Biochemist: The target is L-2-amino-thiazoline-4-carboxylic acid hydrolase from unclassified Porphyromonadaceae.

Target sequence: MEKENFFKDEKHSFSPMDSYRWIEQGVFGYLQEKSVLNDGEQSKFRDIYYQKFESALHRVEHLITSDPDRGNVSFVLTTVATFESFLALGITENKAILLTDNCINKPMYNYLVHGIKKQFDESADPFRTLVQSSKDREENYFGNSFEFERPIDDEYGYVLHIKRCLFHETLKVLDRRELQPILCEMDLAWINGIDHERHGMQFVRPVTFATGNTCQFWFIRREKLNKMEPG

Starting minibinder: MSKEEKEKVKEVLEALERLEKKGYEPKMILLSIMAKINTKLGPDSKLISEISIDISIPPEKILEKLKKQMKELL

Structural biologist: Every structure and binding effect here is computed rather than measured.

Biochemist: In the binder's second helix, L31 packs against target I152, Y156, G157, W218 and I220, and M34 against P206 and W218. How does L31P/M34F alter predicted recognition?

Structural biologist: It worsens sharply, so the starting design stays. No reliable pose emerges. Proline probably disrupts the helix, though the bulky phenylalanine may share the blame.

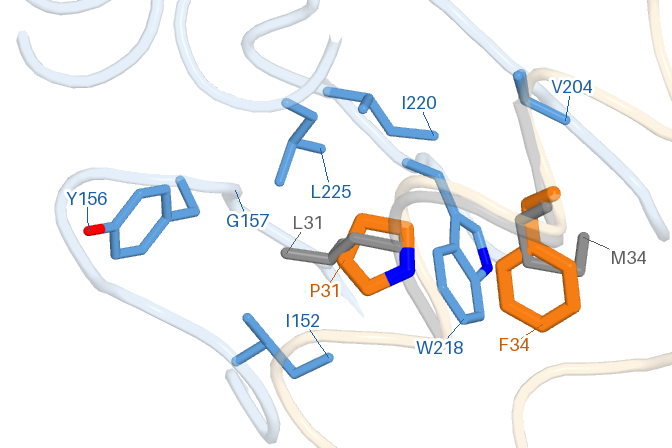
L31P/M34F laid onto the starting pose near target Y156, W218 and I220, with old side chains gray, new ones orange and target residues blue. Throughout, dashed lines are the polar contacts of just the one model drawn; the description keeps to bonds found in a majority of the models.

Biochemist: S32, on the same helix, only grazes target L225 and E229. Is S32V enhancing, reducing or neutral for affinity?

Structural biologist: Neutral, as predicted, so it isn't kept. Valine nestles against target L225, M228 and E229, but binder L31 leaves target I152, perhaps offsetting the gain.

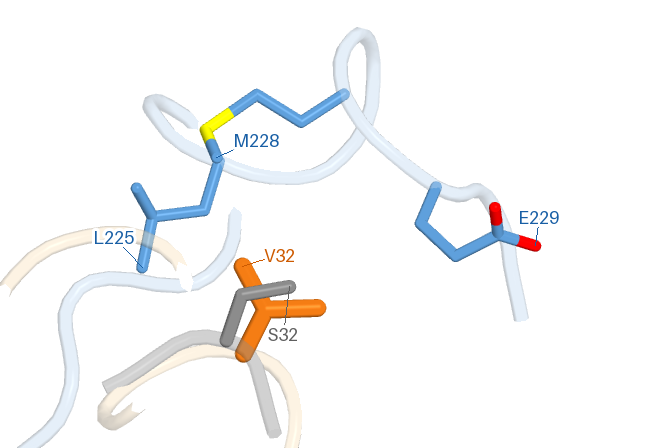
S32V with target L225, M228 and E229.

Biochemist: S52, in the third helix, has no lasting target contact. Frankly, is the pair S32V/S52A bad news for binding?

Structural biologist: No, predicted binding rises, and this variant becomes the incumbent. V32 meets target L225 and E229, while A52 packs on P206 and hydrogen-bonds through its backbone to Q216. Since S32V alone was neutral, S52A seems to make the difference, possibly with valine's help. Alanine favors helices and suits proline's nonpolar ring.

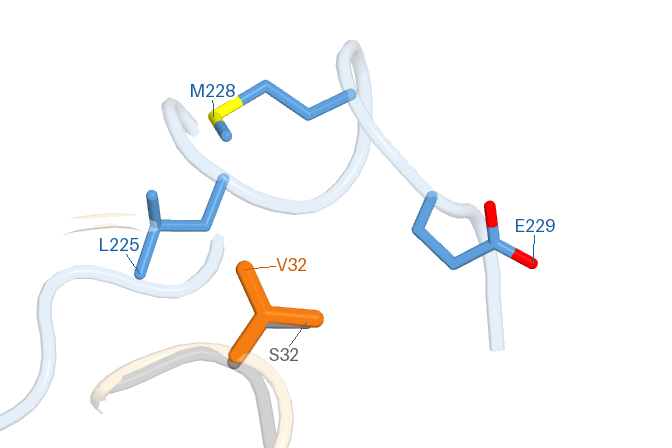
S32V within S32V/S52A, beside target L225, M228 and E229.

Biochemist: L31 lies in the target's patch around W218. Binder K36 touches target E229 and hydrogen-bonds to the backbone of P230 and G231. Would L31V/K36E beat the incumbent?

Structural biologist: Probably not; it is predicted to fall short. V31 no longer reaches target Y156 or W218. E36 forms a salt bridge with target R222, but the backbone bonds go, and binder A15, L19 and V32 leave E229. Shortened packing or like charges repelling near E229 could each be responsible.

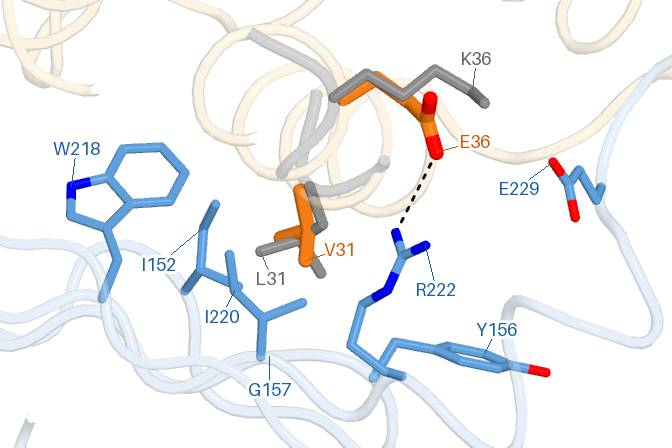
L31V/K36E with target Y156, W218, R222 and E229.

Biochemist: R18, in the first helix, forms a salt bridge with target E229. True or false: R18F changes binding very little.

Structural biologist: True in the prediction, and the incumbent stays. F18 rests on target P230, while binder K36 takes over the bridge to E229, which may compensate.

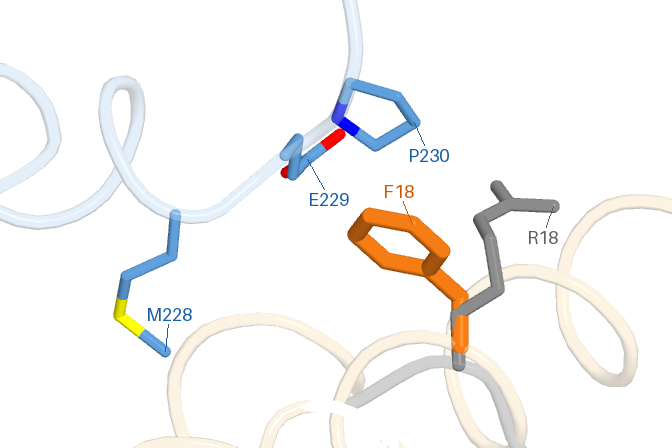
R18F with target M228, E229 and P230.

Biochemist: Binder M34 now spans target V204, P206, W218 and I220. Binder N38 touches V204 and hydrogen-bonds to Q202. Would M34V/N38W mature affinity?

Structural biologist: No, it erodes predicted affinity. V34 keeps only V204 and W218, while W38 lies against target V204 and R205 without the Q202 bond. Valine probably underfills the methionine's space, but the swaps' effects can't be separated.

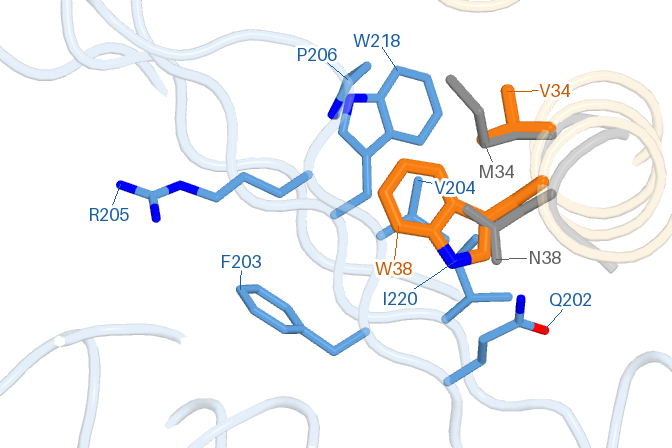
M34V/N38W with target Q202, V204, R205, P206 and W218.

Biochemist: M28, in the second helix, contacts target Y156 and M228, and binder A52 sits against P206 and Q216. What does M28L/A52W do to recognition?

Structural biologist: Modelled recognition worsens. L28 keeps the same partners, but W52 moves to target V207, N213 and T214, losing the backbone bond, and binder I51 leaves W218. I suspect tryptophan is too large to let the third helix sit close, though M28L may contribute.

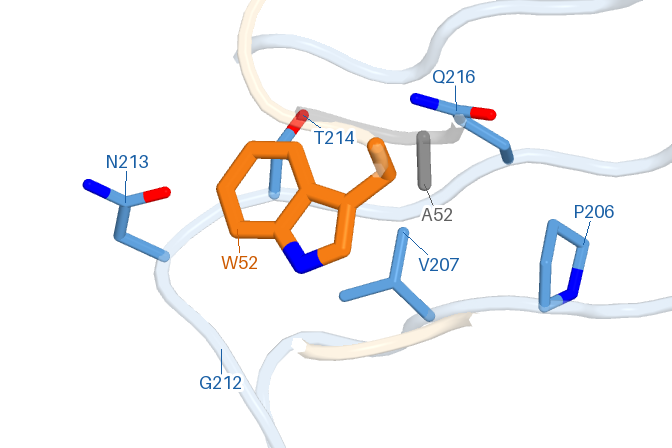
A52W with target P206, V207, N213, T214 and Q216.

Biochemist: A35, in the second helix, touches target I220 and R222, and its backbone hydrogen-bonds to Q202. How would you categorise A35N?

Structural biologist: Affinity-neutral by computation, so it isn't adopted. N35 packs against Q202 and I220, while binder T39 loses its bond to Q202. This partly polar spot apparently tolerates a small amide.

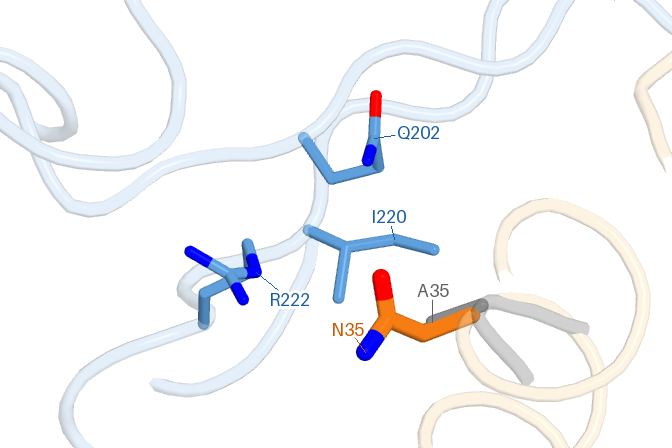
A35N with target Q202, I220 and R222.

Biochemist: Binder I51 touches target W218, and I55, in the loop after the third helix, contacts P151, H161, Q216 and W218. Is I51V/I55Y bad news?

Structural biologist: Yes, predicted binding suffers badly. V51 has no stable contact, and Y55 shifts to target E149, H161 and K163, hydrogen-bonding to the lysine. Both positions let go of W218, and a new polar bond seems poor payment for that packing.

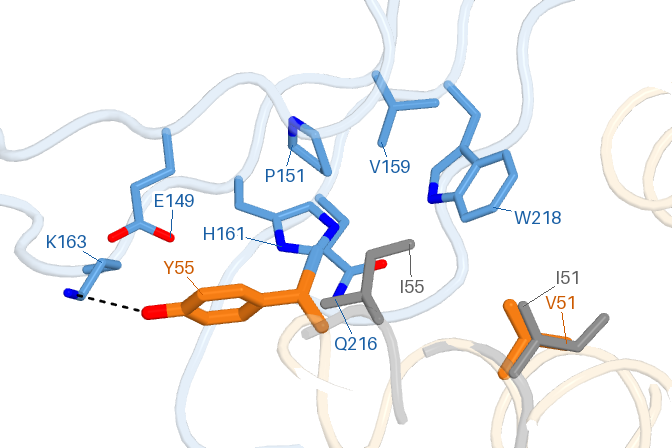
I51V/I55Y with target E149, H161, K163 and W218.

Biochemist: Back to A35, beside target Q202, I220 and R222. If A35V were built, would it outdo the incumbent?

Structural biologist: Probably not; it is expected to bind less well. V35 touches Q202 and I220, as asparagine did, while binder T39 loses its bond to Q202 and K36 its bond to P230. Because asparagine was tolerated, valine's branching next to the helix backbone is a likelier problem than size.

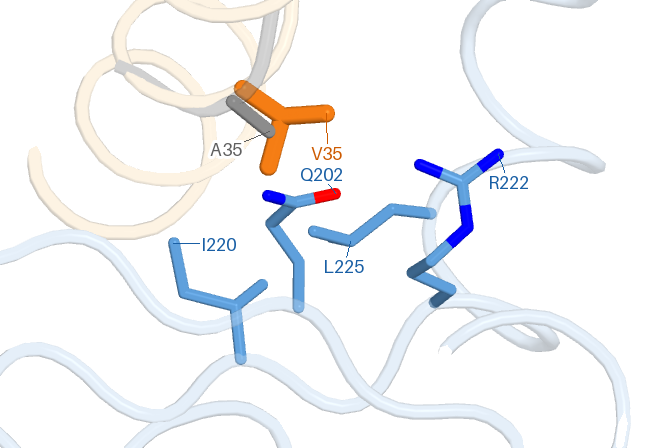
A35V with target Q202, I220 and R222.

Biochemist: L31 reaches from target Y156 across to I220. True or false: L31M makes little difference.

Structural biologist: False; computed binding deteriorates. Methionine gains target V159 but gives up Y156, and binder I55 loses target H161. Valine missed Y156 too, suggesting that leucine's particular shape matters beyond its being hydrophobic.

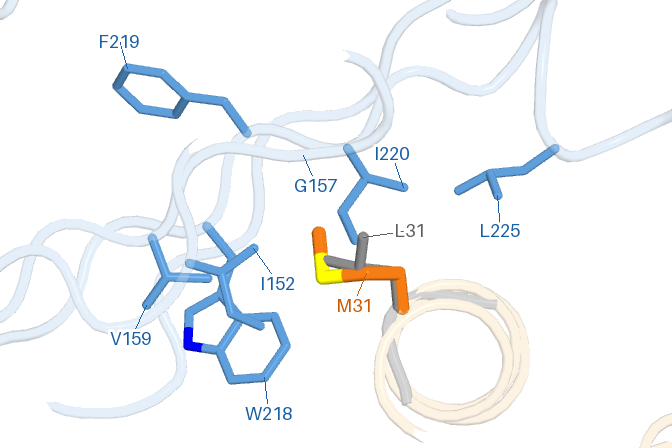
L31M with target I152, G157, V159, W218 and I220.

Biochemist: And M34L, replacing the methionine that covers target V204, P206, W218 and I220? Is that affinity-maturing?

Structural biologist: No, predicted affinity drops steeply. L34 holds only W218, and binder L30 and L31 both lose that tryptophan. Methionine's long, flexible chain probably fits where a branched one disturbs the surrounding packing.

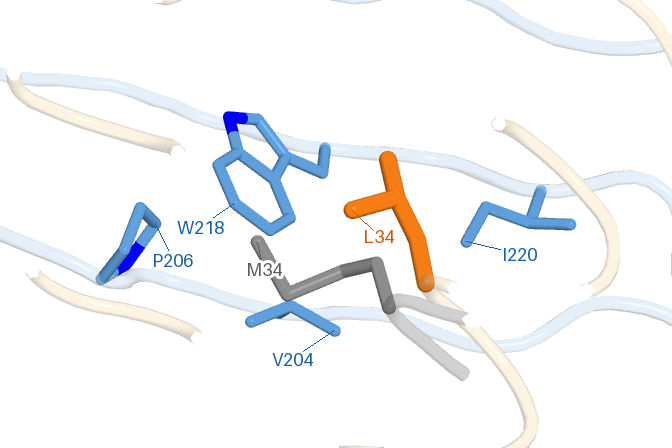
M34L with target V204, P206, W218 and I220.

Biochemist: How does R18L, at the arginine paired with target E229, affect recognition?

Structural biologist: Predicted recognition is essentially unchanged, and the incumbent holds. Like phenylalanine, leucine settles on target P230 while binder K36 pairs with E229. The arginine's salt bridge looks replaceable.

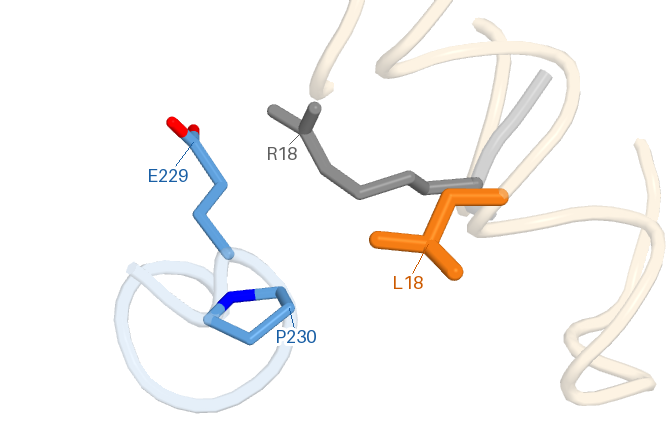
R18L with target E229 and P230.

Biochemist: D54, in the third helix, makes no persistent target contact. Does D54N enhance affinity, reduce it or leave it alone?

Structural biologist: It enhances predicted affinity and joins S32V/S52A in the new incumbent. N54 makes no steady contact either, and binder N38 loses its bond to target Q202, so contacts don't explain the gain. Removing a negative charge might help electrostatically, but that is conjecture.

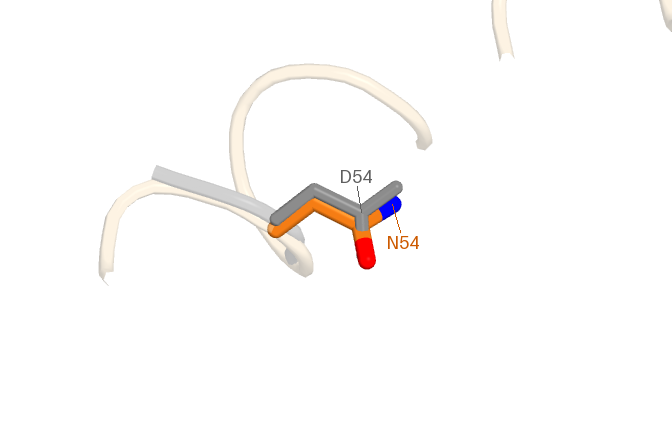
D54N, with no target residue near enough to be drawn.

Biochemist: In the second helix, K27 touches target I152, and A35 now touches just I220. Does K27I/A35L spell trouble?

Structural biologist: Yes, modelled binding falls heavily. The binder shifts, putting I27 on target V204, P206 and W218, and L35 on Q202, R222 and L225. Binder M28 and L31 lose Y156, and L31 also loses I152. Either swap, or both, may favor this apparently poorer placement.

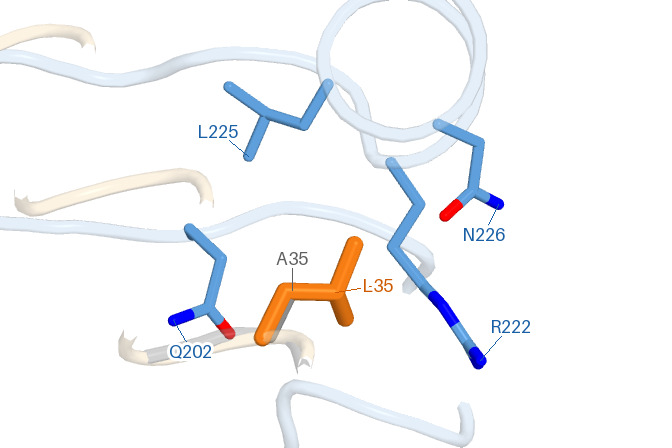
A35L near target Q202, R222 and L225, with the old binder laid onto the new pose.

Biochemist: L19, in the first helix, packs on target M228 and E229, and binder N38 on V204. Would L19Q/N38Q beat the incumbent?

Structural biologist: Probably not; they are predicted to be even, so neither swap is kept. Q19 hydrogen-bonds to E229 and the M228 backbone, and Q38 to the backbone of target F203. These bonds may merely replace ones the polar groups would make with water.

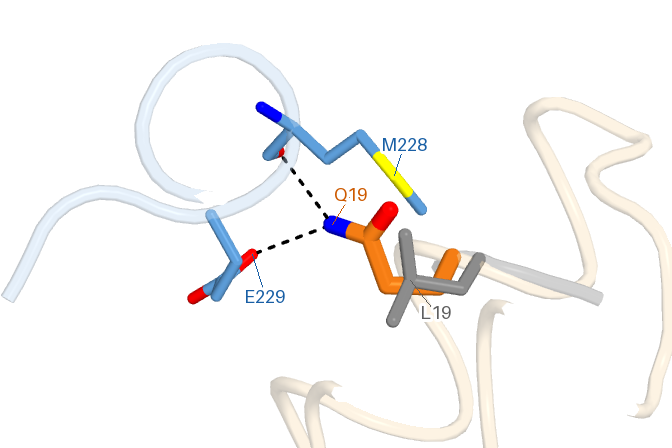
L19Q with target M228 and E229.

Biochemist: I55 contacts target P151, H161, Q216 and W218. True or false: I55F hardly changes binding.

Structural biologist: False; predicted binding deteriorates severely. Phenylalanine keeps those partners and adds target V159, so the contacts alone don't explain it. Given that the tyrosine variant also fared badly, an aromatic ring may fit this site awkwardly.

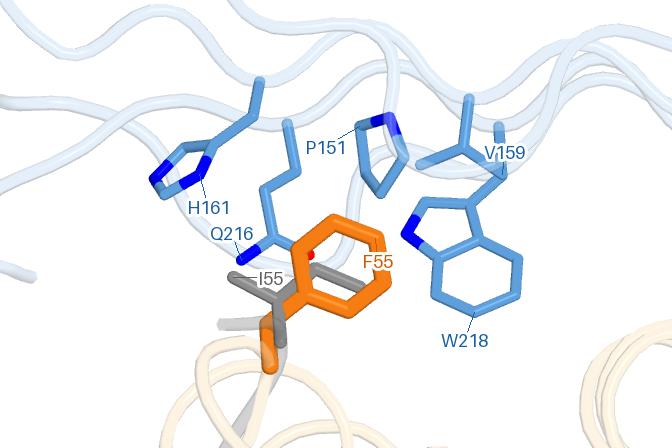
I55F with target P151, V159, H161, Q216 and W218.

Biochemist: Which design comes out best overall?

Structural biologist: The one carrying S32V/S52A/D54N. It is predicted to bind far better than the start, with a confidently modelled interface.

Final sequence: MSKEEKEKVKEVLEALERLEKKGYEPKMILLVIMAKINTKLGPDSKLISEIAINISIPPEKILEKLKKQMKELL

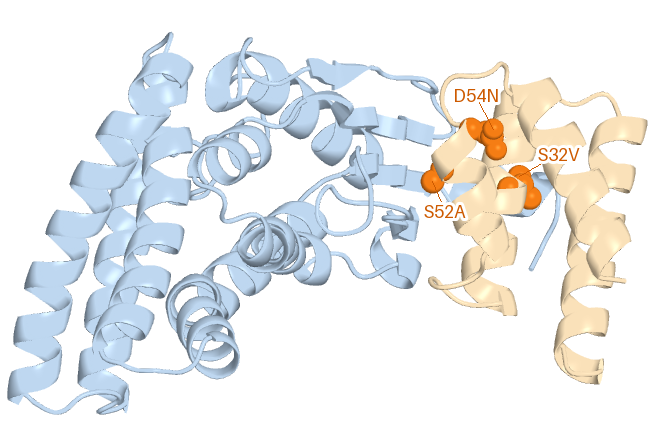
The final complex, with the target pale blue, the binder pale orange and side chains that differ from the start as orange spheres.

Biochemist: So what does this target want from a binder?

Structural biologist: The predictions favor closely fitted aliphatic side chains around target W218, supplied by binder L30, L31, M34, I51 and I55. Shape matters: leucine at 31 reaches target Y156, methionine at 34 spans V204, P206 and I220, and isoleucine at 55 fits by P151 and H161. Even conservative replacements at 31 and 34 lower predicted binding.

They also favor a small residue at binder position 52, against target P206, with valine at 32 alongside L225. Position 35 takes alanine or asparagine, and 54 does better with asparagine than aspartate. Near target E229 there is more freedom: binder position 18 accepts hydrophobic residues, with K36 available to pair with the glutamate.

The predictions argue against aromatics at 55 and valine at 35. From paired swaps, and so less certainly, they also warn against proline at 31, glutamate at 36 and bulk at 35 or 52. Extra contacts earn little in these models unless the fit around W218 survives.